A binder to the helical face of this bacterial flavodoxin-like domain-containing protein had to solve a mixed chemical problem. Acidic and neutral polar side chains, which are costly to remove from water without a hydrogen-bonding partner, lay beside small hydrophobic ones that offered little depth to grip.

The target sequence was: MKTAVIYYSRTGHSKRIAQAIGESLGVEPMNIKQKPKLSDVDLLFVVGGIYGGKSSPDLQSYMINVKNDQVNKAALVTSCMSKNTKQNEIRIVMKLNGIDVAEEEFICQGNFLFFGKGHPSDEDVNNAVAFANRMLAKQSMS

The starting binder, a 113-residue nanobody, was: EVQLVESGGGVVQPGGSLRLSCVASRIIFRIDHIAWYRQTPGNQRDWLATITDSGRTYYADSVKGRFTVSRDNAKNTVYLQMNSLRPEDTALYYCRDPRSDYWGQGTLVTVSS

Co-folded model of the target and the binder:
């Protein structure tokens, strides 16, 4: 079972979440800006934020080139300042590329009172780690 | 990959405490990251807690404040201290390196009056 963590982070929120997930799973998170190559990944965590209602164009462009012979299954971890925002564009692109994307998506609840400058709370980070560990346990059993 | 052995399970009353141990089956292997899981009959394994090789800890909400994971590097052992036990904590408990596919036999914890 090979796991990987990738992230795109404009403000550091997604980076902090990706680092905690990677630390808990014993893997080094990879910034998509460095154009990492993925191979033989059984479970990929995609950590990204929502900007202006959409996933970043950089993350969308990276994910277009990730195919199902590189990644078997993926789970989305969304860092955002408001509730109920998801990485819909990323999900669509990955499904079109034949990757099995988990229906459950982690959405950071956030301290939404921090207008224009949110950092994920320690609770948000721990909940993201719990999500990642739950998804890994499901994959290891199937 | 390192094979791990769980121990310390038993029968306790509600409100009681129990300490589980996780060790490598061969003494020459160093334990790295360790995660604890539990399983009730007919259900999937639930993640409970993780301790990293550096000692950083993470907890599931269901056990936060009641369970504490720790490590003793001199004994190459990870512990799960379980306090304020409830009947719903009755389960088979496993420790696992999250990078490994290995699952041990587990150790049974029964919480009943």
């Amino acid at each position: 079972m090979k796991t990987a963590v990738i992230y795109y982070s404009r403000t550091g929120h997604s980076k902090r979440i990706a680092q905690a997930i990677g630390e808990s799973l014993g893997v080094e998170p990879m910034n998509i800006k460095q154009k990492p190559k993925l191979s033989d990944v059984d479970l990929l965590f995609v950590v990204g934020g929502i900007y202006g209602g959409k996933s970043s164009p950089d993350l969308q462009s990276y994910m277009i080139n990730v195919k199902n012979d590189q990644v078997n299954k993926a789970a989305l971890v969304t860092s955002c300042m408001s509730k109920n925002t998801k990485q819909n564009e990323i999900r669509i692109v990955m499904k079109l590329n034949g990757i099995d994307v988990a229906e459950e998506e982690f959405i950071c609840q956030g301290n939404f009172l921090f207008f224009g400058k949110g950092h994920p709370s320690d609770e948000d980070v721990n909940n993201a780690v719990a999500f990642a560990n739950r998804m890994l346990a499901k994959q290891s059993m199937s | 990959e390192v094979q791990l052995v769980e121990s310390g399970g038993g029968v306790v009353q509600p409100g009681g405490s129990l300490r589980l141990s996780c060790v490598a089956s061969r003494i020459i292997f160093r334990i790295d990251h360790i995660a604890w899981y539990r399983q009730t009959p007919g259900n999937q394994r639930d993640w409970l807690a993780t301790i990293t090789d550096s000692g950083r800890t993470y907890y599931a909400d269901s056990v936060k404040g009641r369970f504490t994971v720790s490590r003793d590097n001199a004994k190459n052992t990870v512990y799960l201290q379980m306090n304020s036990l409830r009947p719903e904590d009755t389960a088979l408990y496993y420790c696992r390196d999250p990078r490994s596919d290995y699952w041990g036999q587990g150790t049974l914890v029964t919480v009943s009056s």

All structures and effects described here came from computational prediction, and none was confirmed by experiment. Residues are numbered sequentially along each chain, not by an antibody scheme. Mutations were always made in the binder, and each round was compared with the best design so far, the incumbent.

Round 1 combined H33->R in CDR1, Y58->F in CDR2 and R99->D in CDR3, and predicted affinity decreased sharply. H33 had hydrogen-bonded to the backbone of target E23, and both H33 and R99 had rested against target G26. Y58 had hydrogen-bonded to E23 while lying against target S24 and V129. Phenylalanine lacks the hydroxyl for that bond, but the variant could not be placed reliably, and no single mutation could be blamed.

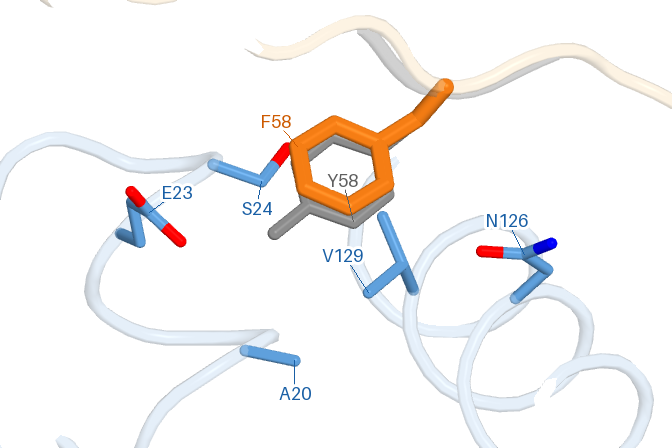
Y58->F is laid onto the earlier pose near target A20, E23, S24, N126 and V129, with the old side chain gray, the new one orange and target residues blue. Each close-up shows one of several predicted models, with close polar atoms joined by dashes; a bond that most other predictions lack is treated as absent in the text.

Round 2 introduced H33->R, S54->Q and Y58->N, which were predicted to impair binding severely. S54, in CDR2, had made no persistent contact, whereas the other two positions had both engaged target E23. Asparagine can hydrogen-bond but has neither the reach nor the broad face of tyrosine. No dependable pose emerged to separate the three effects.

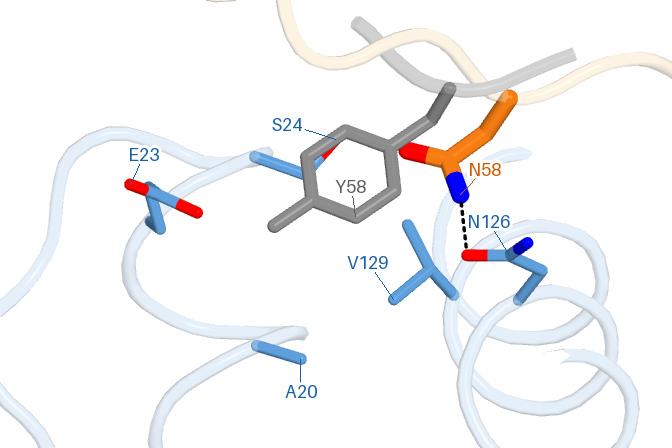
Y58->N is shown with target A20, E23, S24, N126 and V129.

In round 3, T52->V in CDR2 was expected to enhance affinity, and the variant became the incumbent. Both residues lay against target E23. Valine keeps the branched shape of threonine but exchanges its hydroxyl for a methyl, which may have better suited the hydrocarbon stem of the glutamate. H33 also gained a hydrogen bond to the backbone of target S24 and lost its contact with G26.

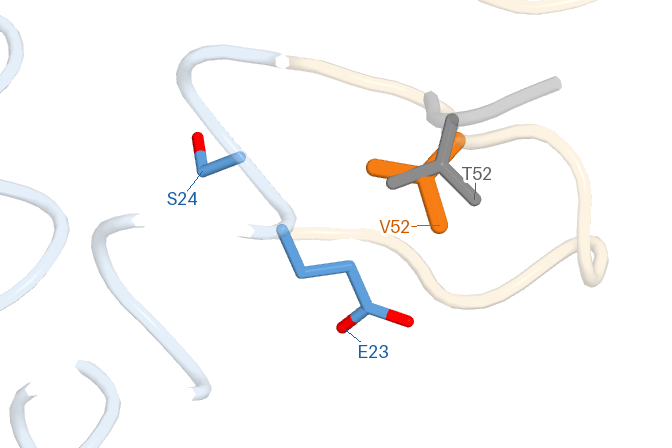
T52->V is shown with target E23 and S24.

Round 4 tested S54->D, and the modelled interaction became much weaker. The serine had only grazed target E23, and the variant had no trustworthy placement. In this arrangement of the loop, aspartate may have brought a second negative charge too near the glutamate.

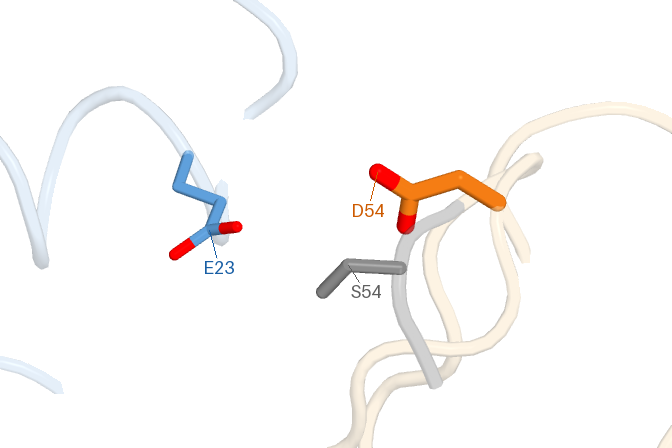
S54->D is shown with target E23.

With V52->I, Y58->H and R99->H in round 5, the design underperformed heavily in silico. Isoleucine added bulk at the contact with target E23, the smaller ring at 58 may have struggled to span E23 and V129, and histidine shortened the side chain beside target G26. These remained possibilities, since the complex could not be modelled with confidence.

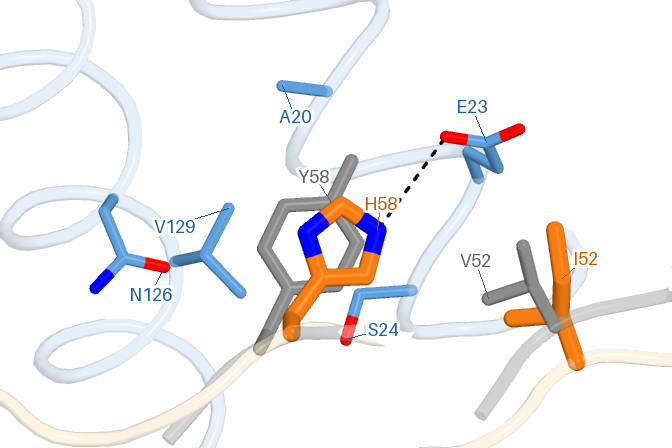
Y58->H and V52->I are shown with target A20, E23, S24, N126 and V129.

Round 6 made S100->N in CDR3, and predicted affinity decreased. Neither residue touched the target consistently, but the binder's neighboring D101 lost its hydrogen bond to the backbone of target M1. The effect was perhaps indirect, passed through the shape of the loop.

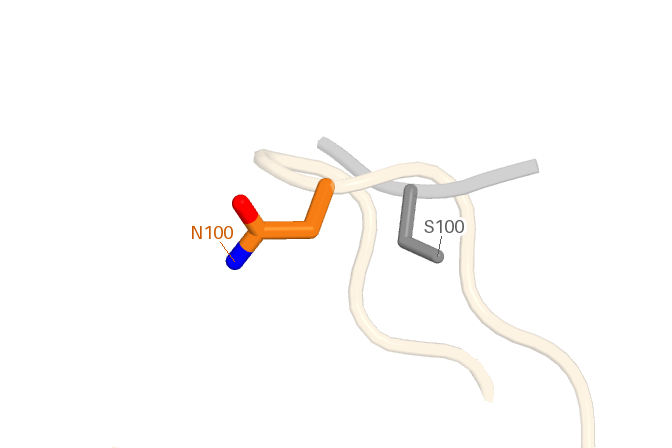
S100->N is shown, with no target residue close enough to be drawn.

Round 7 applied Y58->S alone, which was expected to reduce affinity greatly. No reliable pose remained. Serine retains a hydroxyl, but without the ring it probably could neither reach target E23 nor cover S24 and V129. This round isolated position 58 and showed that a hydroxyl by itself was an inadequate substitute in the model.

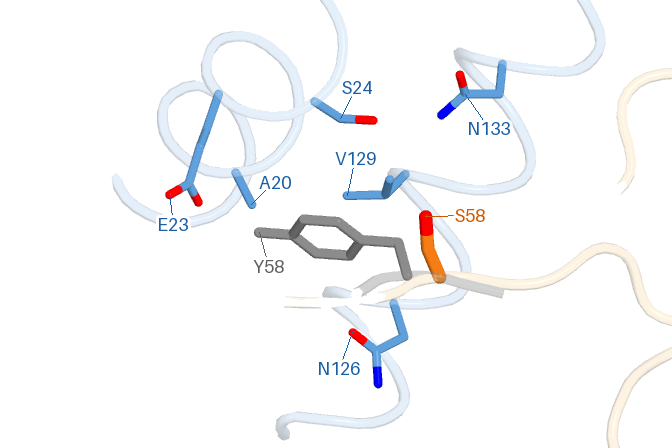
Y58->S is shown with target A20, E23, S24, N126, V129 and N133.

Round 8 brought together H33->N, S54->D and S100->N, and the variant outperformed the incumbent in silico and replaced it. The binder shifted on the target. N33 gave up the histidine's bond to the backbone of target S24 and only brushed E23, while neither D54 nor N100 made a lasting contact. Binder T50 now lay against S24 and hydrogen-bonded to it, and Y58 traded S24 for target A20. Contacts from binder Q44 to target K138 and binder P98 to target L25 disappeared.

Two of these mutations had been unfavorable alone, so their effects depended on context. The shift may have relieved repulsion between D54 and target E23, but N33 was never tested separately and could not be given the credit.

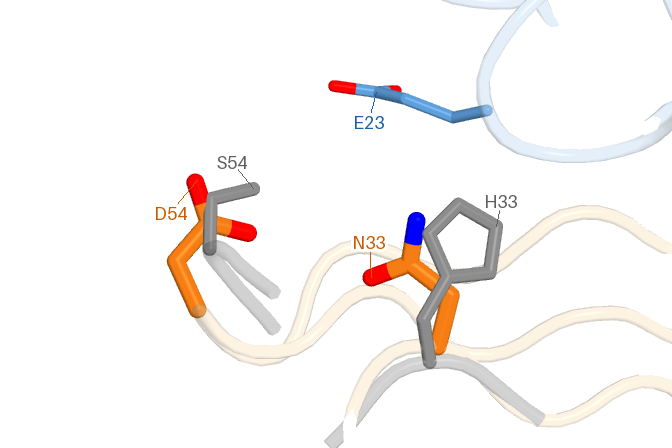
H33->N and S54->D are shown with target E23, the old binder laid onto the new pose.

In round 9, Y58->N and Y59->G in CDR2, together with P98->A in CDR3, made the modelled interaction far weaker. Y58 had covered target A20, V125, N126 and V129 while bonding to E23, the backbone of Y59 had bonded to target N126, and P98 had touched target S24. The variant settled elsewhere, with N58 against target I64, N65 and K67, the G59 backbone bonded to K67, and A98 against target L96. Removing two aromatic rings and a proline probably eroded the fit to the original site, and the new contacts did not compensate.

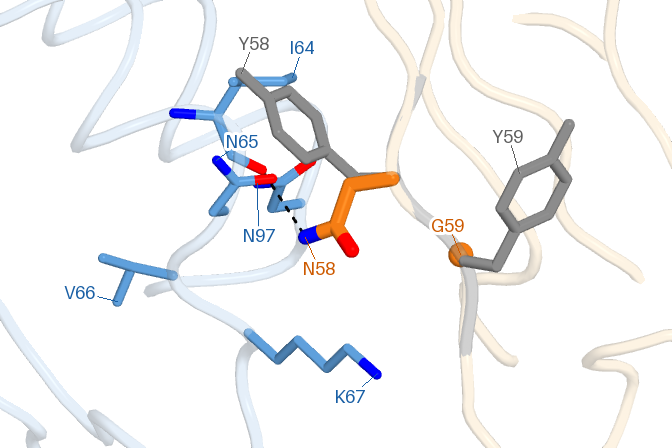
Y58->N and Y59->G are shown with target I64, N65, V66, K67 and N97, the old binder laid onto the new pose.

Round 10 combined Y58->R, P98->K and R99->S, with a steep fall in predicted affinity. Arginine could in principle pair with target E23, but its flexible chain is a poor copy of a ring lying across alanine and valine. P98's contact with target S24 and R99's marginal one with G26 were put at risk too, and the lack of a credible pose left the cause unresolved.

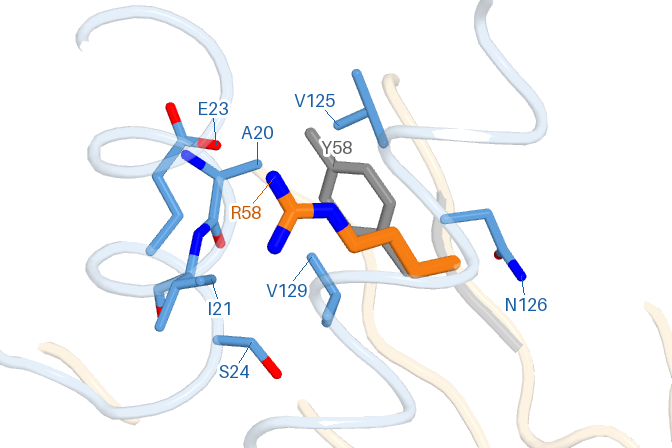
Y58->R is laid onto the earlier pose near target A20, I21, E23, S24, V125, N126 and V129.

The mutation in round 11, R96->K in CDR3, was predicted to impair binding strongly. R96 had bonded to target S140 in the starting design, but here neither it nor lysine held a stable contact. The pose nevertheless moved, breaking the hydrogen bonds from binder T50 to target S24 and binder K64 to target N127, and P98 slid from S24 to target L25. Binder N33 gained a bond to the E23 backbone and Y37 a contact with target A137. Arginine may have supported the binder's own structure, though the contacts did not explain the shift.

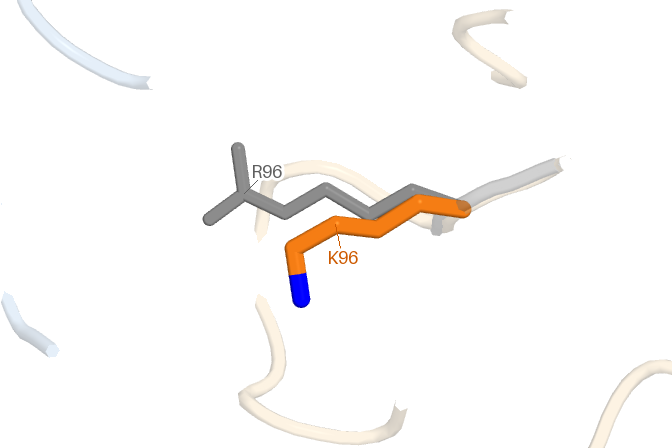
R96->K is shown with the old binder laid onto the new pose and no target residue close enough to be drawn.

Round 12 carried R56->K, Y58->W and R96->V, and underperformed by a wide margin in silico. R56, in CDR2, had formed a salt bridge with target E23. Lysine keeps the charge but lacks arginine's planar array of hydrogen-bond donors, while tryptophan is bulkier than tyrosine and has no hydroxyl. With R96 also replaced and no convincing pose, the contributions were inseparable.

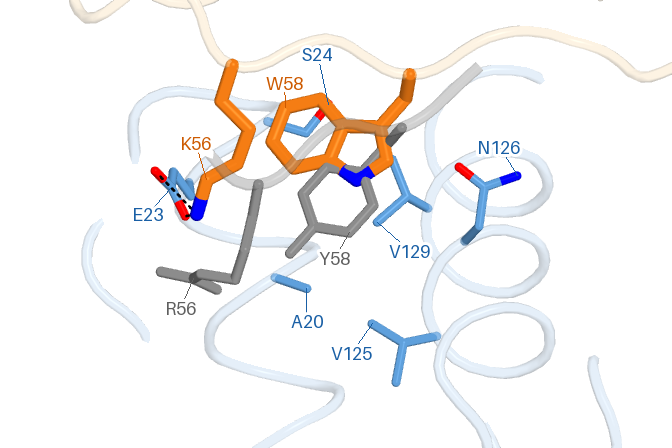
Y58->W and R56->K are shown with target A20, E23, S24, V125, N126 and V129.

In round 13, N33->R, I34->M and V52->T were expected to reduce affinity substantially. The variant found no reliable placement. I34, in CDR1, had made no regular contact, but the other mutations put a long side chain beside target E23 and undid the earlier valine substitution. Arginine at 33 had now appeared in three unfavorable variants, always alongside other changes.

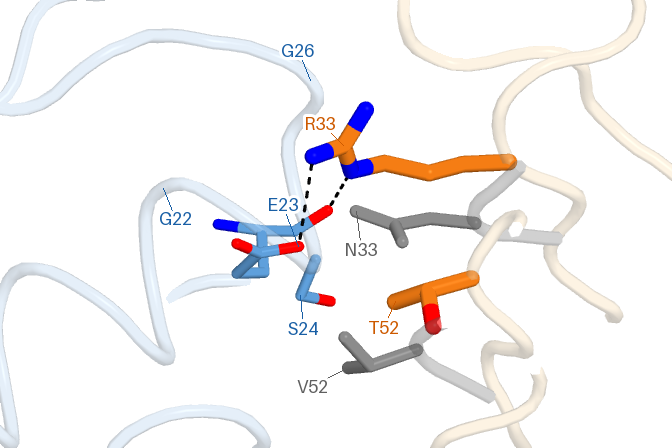
N33->R and V52->T are shown with target G22, E23, S24 and G26.

Round 14 joined F29->S and I34->M in CDR1 with Y59->R, and predicted affinity increased, making this the incumbent. Positions 29 and 34 had no sustained target contact before or after. R59 kept the backbone hydrogen bond to target N126 and added a side-chain bond and close packing, plausible for a long donor beside an amide. Binder N33 gained a bond to the backbone of target E23, and framework K64 exchanged its bond to target N127 for a salt bridge with target E123. R59 offered the most direct explanation, although it was not tested alone.

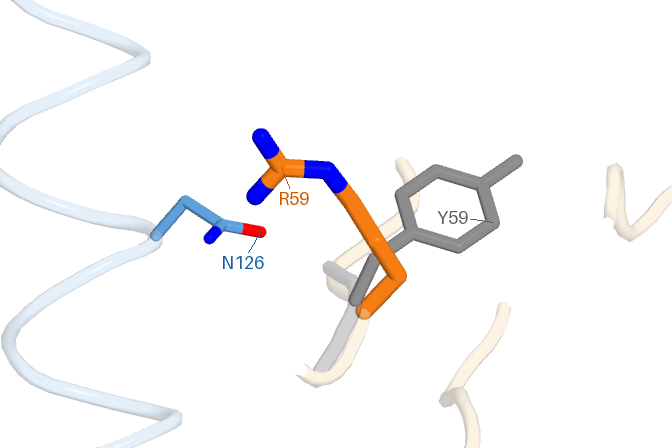
Y59->R is shown with target N126.

Round 15 made V52->K, and the modelled interaction weakened markedly. Lysine stayed against target E23 and formed a salt bridge with it, but binder R56 lost its own bridge, and R59 lost its side-chain bond and packing with target N126. The new cation apparently competed for a carboxylate that already had a partner.

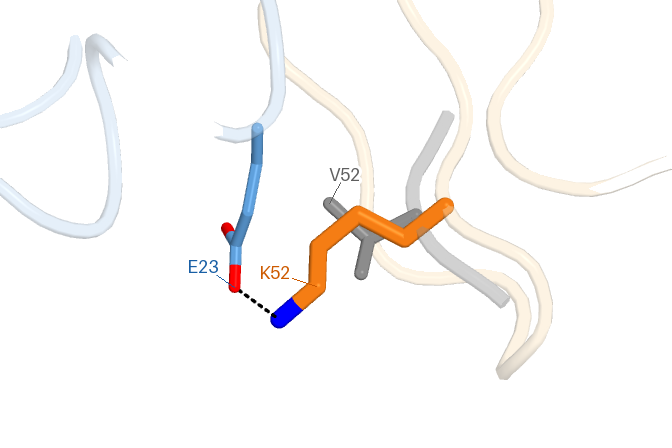
V52->K is shown with target E23.

The best design was therefore that of round 14, carrying F29->S, H33->N, I34->M, T52->V, S54->D, Y59->R and S100->N. It had a confidently modelled interface and was predicted to bind far better than the start.

Its sequence was: EVQLVESGGGVVQPGGSLRLSCVASRIISRIDNMAWYRQTPGNQRDWLATIVDDGRTYRADSVKGRFTVSRDNAKNTVYLQMNSLRPEDTALYYCRDPRNDYWGQGTLVTVSS

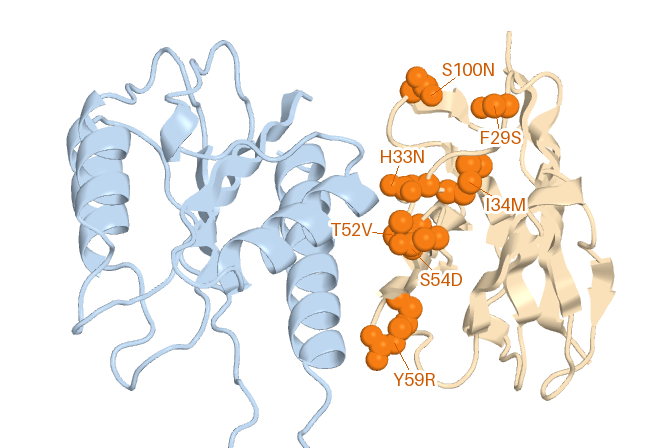
The final complex is shown with the target pale blue, the binder pale orange and side chains that differ from the start as orange spheres.

The predictions favored a binder that surrounded target E23 with complementary groups: arginine at 56 for its charge, a compact valine at 52 against its side, and tyrosine at 58 to bond to it while covering target A20, N126 and V129. In the best model, binder N33 held the E23 backbone, T50 bonded to target S24, and R59 to target N126. The framework extended the interface, with W47 across target V129, A130 and N133, Q44 at target A137 and M141, and K64 paired with target E123.

The predictions argued against replacing Y58, since every variant lacking it fared much worse, though only serine was tested alone. They also disfavored lysine at 52 or 96 and, less conclusively, arginine at 33. Aspartate at 54 and asparagine at 100 were unfavorable singly and were accepted only when introduced together with N33.